Client: The target is a thioesterase domain-containing protein from Guillardia theta.

Target sequence: MSRGRNFLGFLGNFSSRTPLRLFCSSSLTQLQSWEAKLIDLFHSHAPIADLTGMRLRFDGEETVVELPYNNKLDSSPRPGRLLGSTHGGVYCLLADTAGWFASARGREGGWPLTTTLSCHFVKSSKEKDIAARARVVQSSPRQDICEVRIVDKEGLDLAYVTAVFAVAARKG

Starting binder: SEAERRARYQRAGEILERLIREEGVDLDLFGYYEAVRAIKDYLAEQNDDVSDEEAVEAFREAVIAEARESRRRERRRAR

Consultant: All structures and binding effects discussed here come from computation, not measurement.

Client: What do V36F and K40R do to the starting binder?

Consultant: They are predicted to improve binding. On the binder's second helix, V36 only grazes the target, whereas the larger F36 rests against target S44 and H45. K40 has no stable partner, but R40 forms a salt bridge with target D40 and a hydrogen bond to S44. Either could supply the gain, despite lost hydrogen bonds from binder R6 and Y9. This becomes the running best.

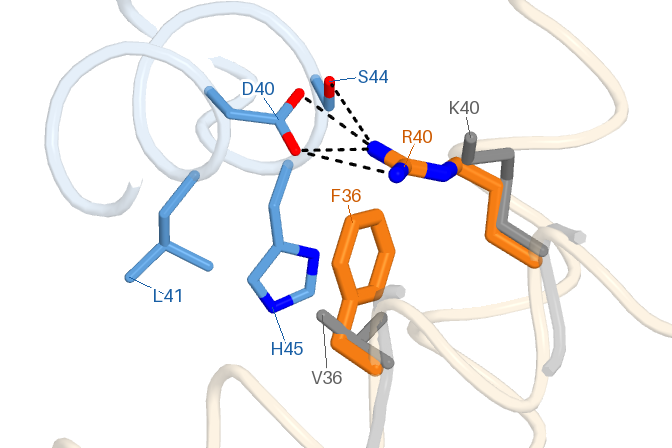
V36F and K40R near target D40, L41, S44 and H45, with old side chains gray, new ones orange and target residues blue. Only one of the repeated predictions is pictured each time, with dashes for its possible hydrogen bonds; the discussion ignores those that don't recur across predictions.

Client: And adding F30E, F36I and R40F?

Consultant: Predicted affinity is much lower. Binder F30, on the second helix, lies against target W34, E108 and G109, while E30 keeps only W34. I36 loses target S44, and F40 cannot replace arginine's polar bonds. Binder R37 picks up a salt bridge to target D40, apparently too little compensation.

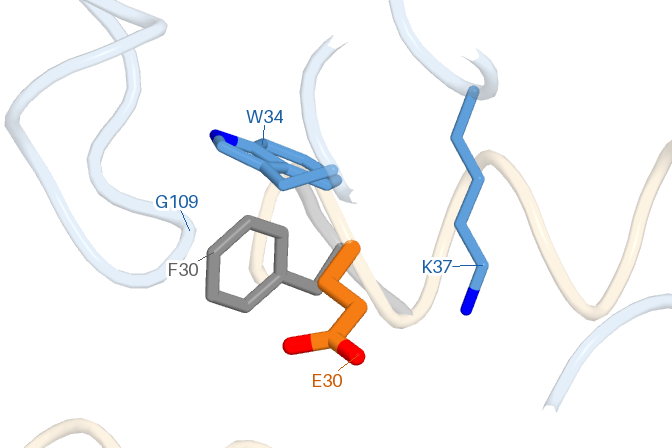
F30E near target W34, K37 and G109, with the old binder laid onto the new pose.

Client: How about L29F with E69M?

Consultant: The pair is predicted to impair binding severely, leaving no reliable pose. Binder L29, at the start of the second helix, nestles among target W34, W100, G109 and W111, where a rigid ring may not fit. E69, on the third helix, has no lasting contact to lose.

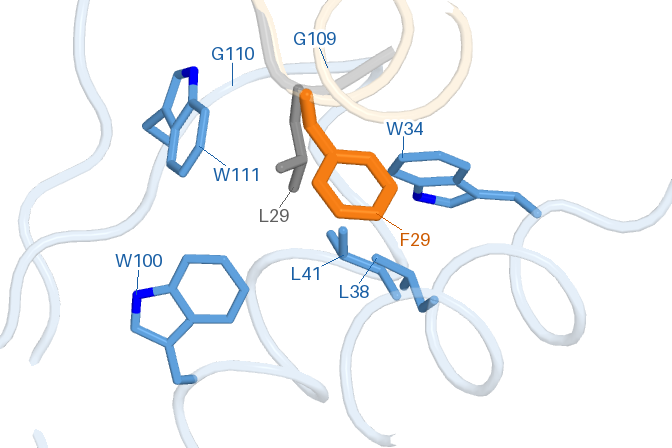
L29F laid onto the earlier pose, amid target W34, L38, L41, W100, G109, G110 and W111.

Client: What comes of R6Y, L27V and R37D?

Consultant: Predicted affinity falls sharply, and the binder's placement is uncertain. R6Y removes the first helix's salt bridge to target D50. V27 could disturb the loop whose backbone bonds to target W111, and D37 might repel target D40. Their effects cannot be separated.

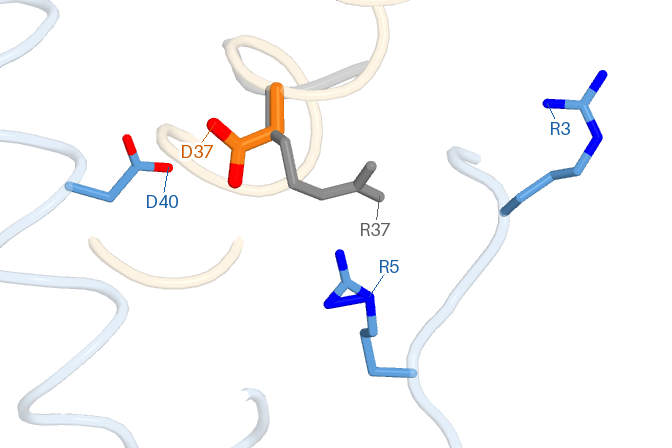
R37D laid onto the earlier pose, near target R3, R5 and D40.

Client: What about A58L and E61R, on the third helix?

Consultant: Predicted binding is essentially unchanged. Neither original residue holds the target steadily. L58 merely brushes target T18 and R61 finds no partner, so the first variant remains the running best.

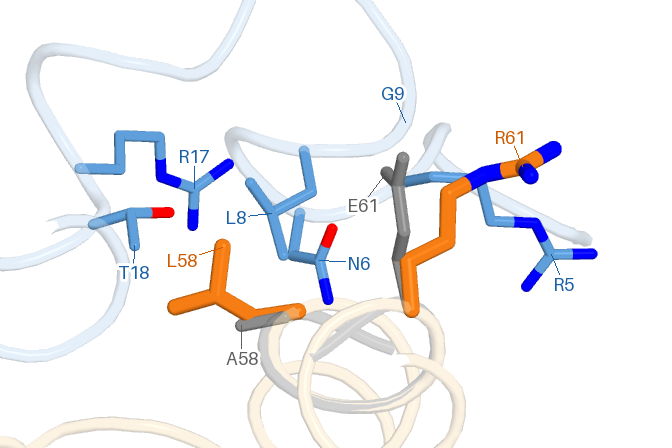
A58L and E61R near target R5, N6, L8, G9, R17 and T18, with the old binder laid onto the new pose.

Client: And F30Y together with R37E?

Consultant: These are predicted to impair binding greatly, with no dependable pose. Y30 adds a hydroxyl to the ring lying against target W34, E108 and G109. Binder R37 hardly touches the target, but reversing its charge could be unfavorable near target D40. Either might be responsible.

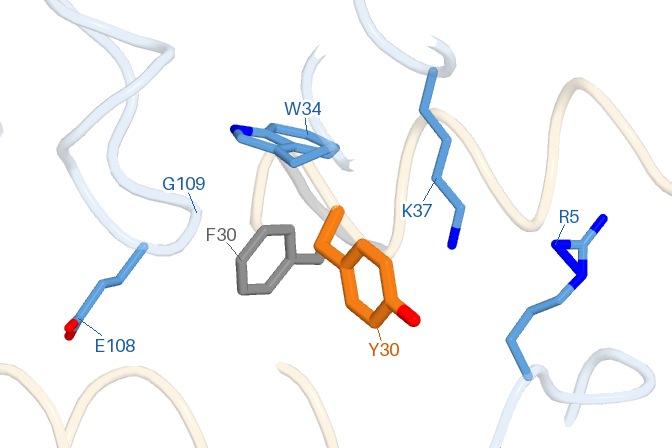
F30Y laid onto the earlier pose, near target R5, W34, K37, E108 and G109.

Client: How does Y9N with E61R fare?

Consultant: Predicted affinity is higher. On the first helix, the small, polar N9 touches target S44 just as Y9 does, and binder position 61 still lacks a steady partner. The pose shifts, but the contacts do not explain the gain. Both substitutions join the running best.

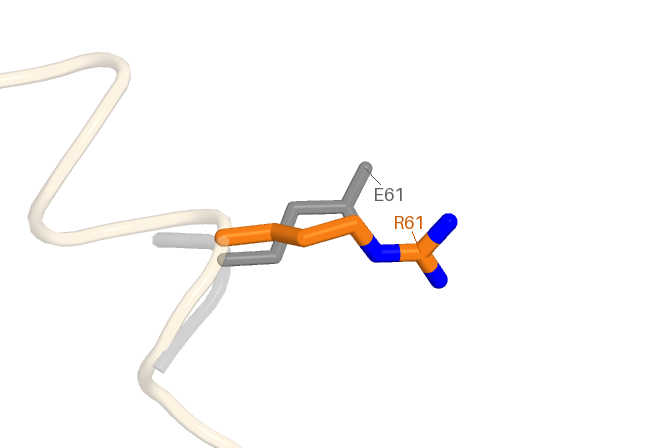
E61R, with no target residue close enough to be drawn.

Client: Suppose that design takes F36V, E45A and A58L.

Consultant: The combination is predicted to improve binding. Back at valine, binder position 36 keeps target H45 but releases S44, while positions 45 and 58 have no stable contacts before or after. As the pose shifts, binder N9 gains hydrogen bonds to the backbone of target S44 and to H45, although binder Y32 loses H45 and R40 loses its bond to S44. The smaller valine may let N9 settle in. This is now the running best.

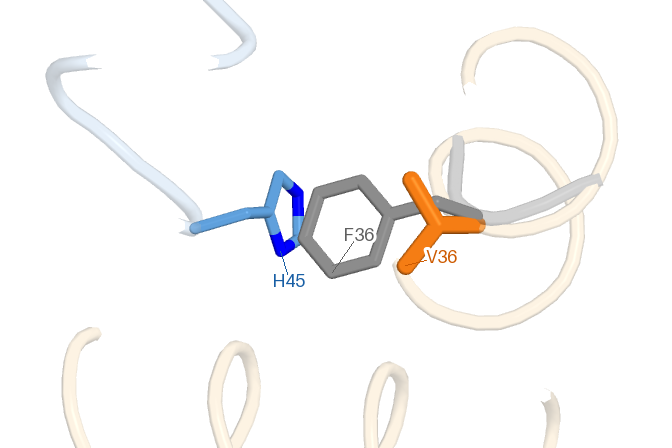
F36V beside target H45, with the old binder laid onto the new pose.

Client: What happens on reverting with N9Y and R61E?

Consultant: Predicted affinity is far lower. Binder Y9 still touches target S44 and H45 and gains a hydrogen bond to D40, but loses the backbone bonds to S44 and H45. The short asparagine seems better suited to this close approach. Binder position 61 only trades faint contact with target F14 and S15 for T18.

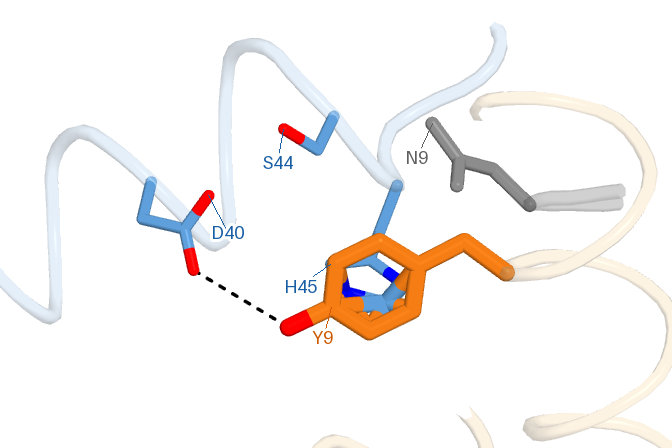
N9Y near target D40, S44 and H45.

Client: And N9Y paired with D26E?

Consultant: This too is predicted to impair binding heavily. Binder Y9 retains only its packing against target H45, while binder V36 loses that histidine and R40 no longer hydrogen-bonds to it. Loop position 26 skims target K171 with either acid. The shared N9Y is the likeliest cause of both drops.

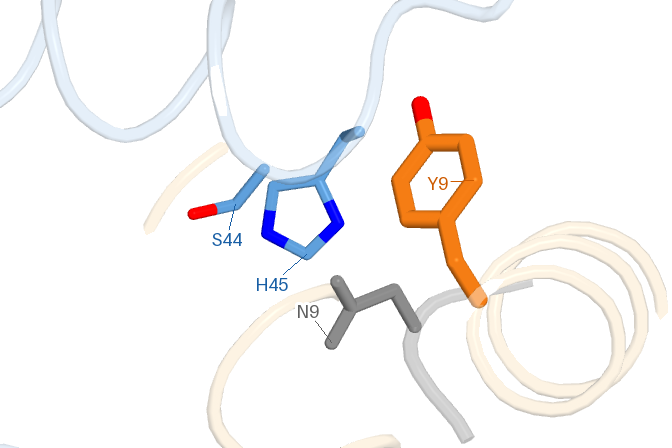
N9Y beside target S44 and H45.

Client: What do L29M and R61D bring?

Consultant: Predicted affinity stays about level. Binder M29 preserves leucine's contacts, including the backbone bond to target G109, and also reaches A104 and G110. A flexible hydrophobic chain apparently fits this tryptophan-lined pocket. Binder D61 gives up only glancing contacts. The running best stands.

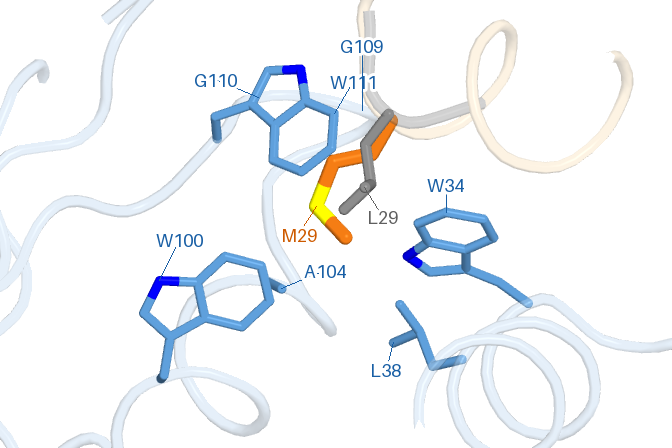
L29M among target W34, L38, W100, A104, G109, G110 and W111.

Client: How about F30Y with Y32R?

Consultant: They are predicted to impair binding. Binder Y30 keeps phenylalanine's partners, and R32, also on the second helix, still leans on target W111. However, the shifted pose costs binder L27 its backbone bond to W111 and binder A62 its contact with target F23. The harm may be indirect.

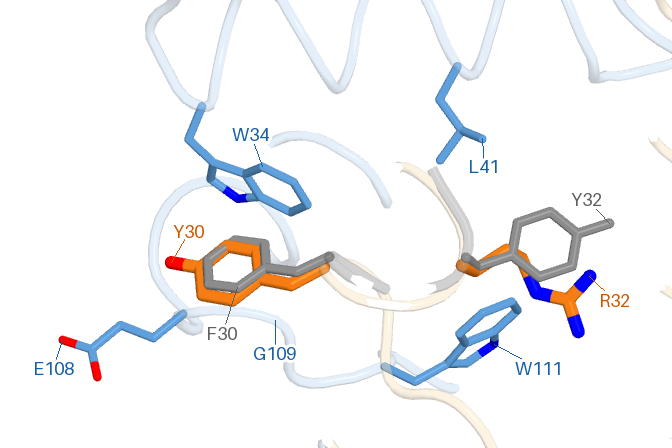
F30Y and Y32R near target W34, L41, E108, G109 and W111.

Client: What is the effect of D26S and Y33T?

Consultant: Predicted affinity drops steeply. Binder Y33, on the second helix, lies across target K37, D40 and L41 and hydrogen-bonds to D40. The short T33 holds none of these, which probably matters more than binder S26 losing a faint contact with target K171.

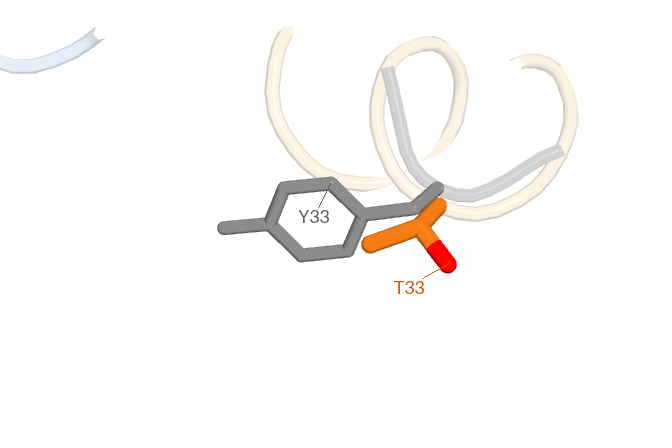
Y33T, with the old binder laid onto the new pose and no target residue close enough to be drawn.

Client: And Y33F with E34M?

Consultant: Predicted affinity is again much lower. Binder F33 keeps the ring's packing but has no hydroxyl for target D40. Next door, M34 exchanges glutamate's salt bridge with target K37 for contact with T29. Both lost polar bonds could contribute.

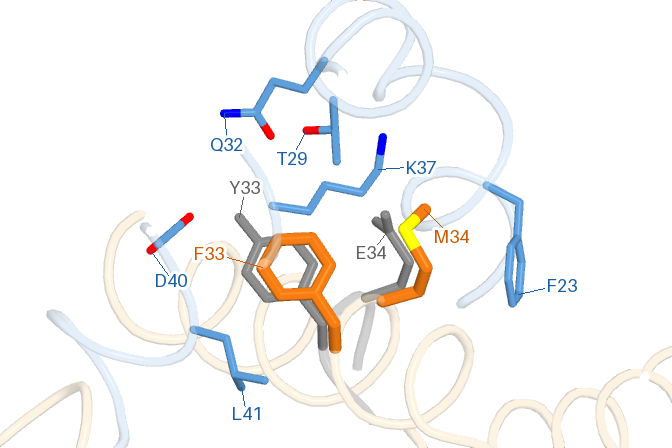
Y33F and E34M near target F23, T29, Q32, K37, D40 and L41.

Client: What about D28S, L29F and Y33V?

Consultant: They are predicted to impair binding drastically, and no credible pose emerges. Binder loop residue D28 normally rests on target G109. F29 may again crowd the pocket, while V33 lacks tyrosine's reach and hydroxyl. No single substitution can be blamed.

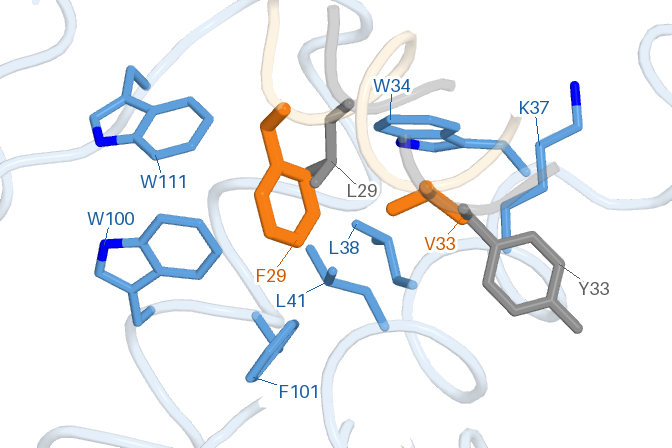
L29F and Y33V near target W34, K37, L38, L41, W100, F101 and W111.

Client: Where do F30V, Y33M and A35R lead?

Consultant: To far lower predicted affinity, in a different pose. The smaller binder V30 loses target E108. M33 finds target W34, K37, L38 and L41 but cannot bond to D40. Binder A35 sits against target F23, whereas the long, charged R35 leaves it and only skims S16, R17 and P19.

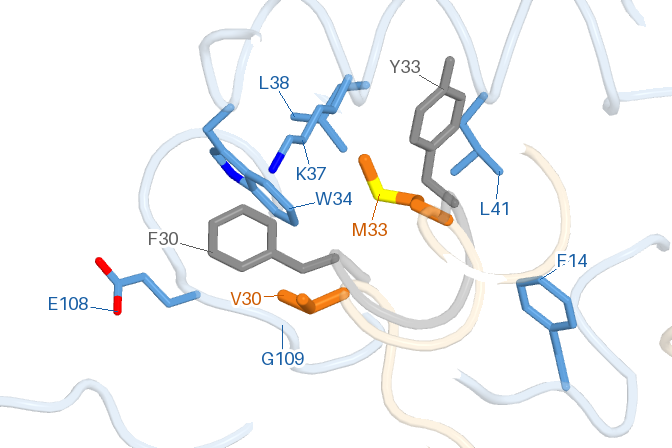
Y33M and F30V near target F14, W34, K37, L38, L41, E108 and G109.

Client: And Y33F combined with V36Y?

Consultant: The pair is predicted to impair binding substantially. Binder F33 again lacks the bond to target D40. Y36 adds contact with target L41 and hydrogen bonds to S44, and binder Y32 regains H45, but binder N9 and R40 lose their bonds to H45. The missing hydroxyl, a bulky ring displacing N9, or both could be responsible.

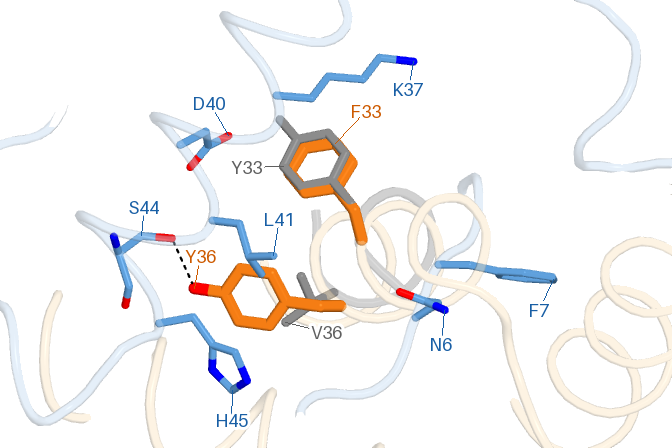
Y33F and V36Y near target N6, F7, K37, D40, L41, S44 and H45.

Client: Which design comes out best overall?

Consultant: The variant that introduces F36V, E45A and A58L. Relative to the start it carries Y9N, K40R, E45A, A58L and E61R, with a confidently modelled interface and much higher predicted affinity.

Final binder: SEAERRARNQRAGEILERLIREEGVDLDLFGYYEAVRAIRDYLAAQNDDVSDEEAVELFRRAVIAEARESRRRERRRAR

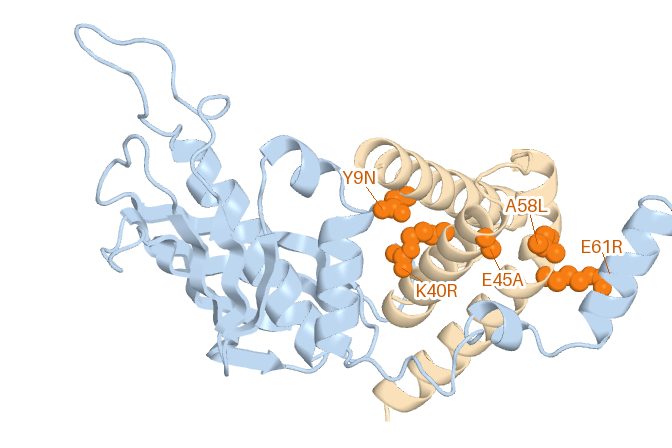
The whole final complex, with the target pale blue, the binder pale orange and side chains that differ from the start as orange spheres.

Client: So what does this target want from a binder?

Consultant: The predictions favor an interface carried by the binder's second helix. Position 29 suits leucine or methionine among target W34, W100 and W111, with phenylalanine at 30 against W34, E108 and G109. Position 33 favors tyrosine, combining packing with a hydrogen bond to target D40. Glutamate at 34 and arginine at 40 complement target K37 and D40.

Around target S44 and H45, the predictions favor asparagine at binder position 9, alongside valine at 36, though phenylalanine also serves there in earlier designs. Binder alanines 35, 38 and 62 cover target F23, the loop backbone at 27 bonds to W111, and R77 holds E108. Binder positions 58 and 61 appear tolerant.

The predictions disfavor variants that put phenylalanine at 29, replace F30 or Y33, restore tyrosine at 9, or make 37 acidic. Since every variant combines substitutions, these preferences are inferences, best supported where a pattern repeats, as at binder positions 9 and 33.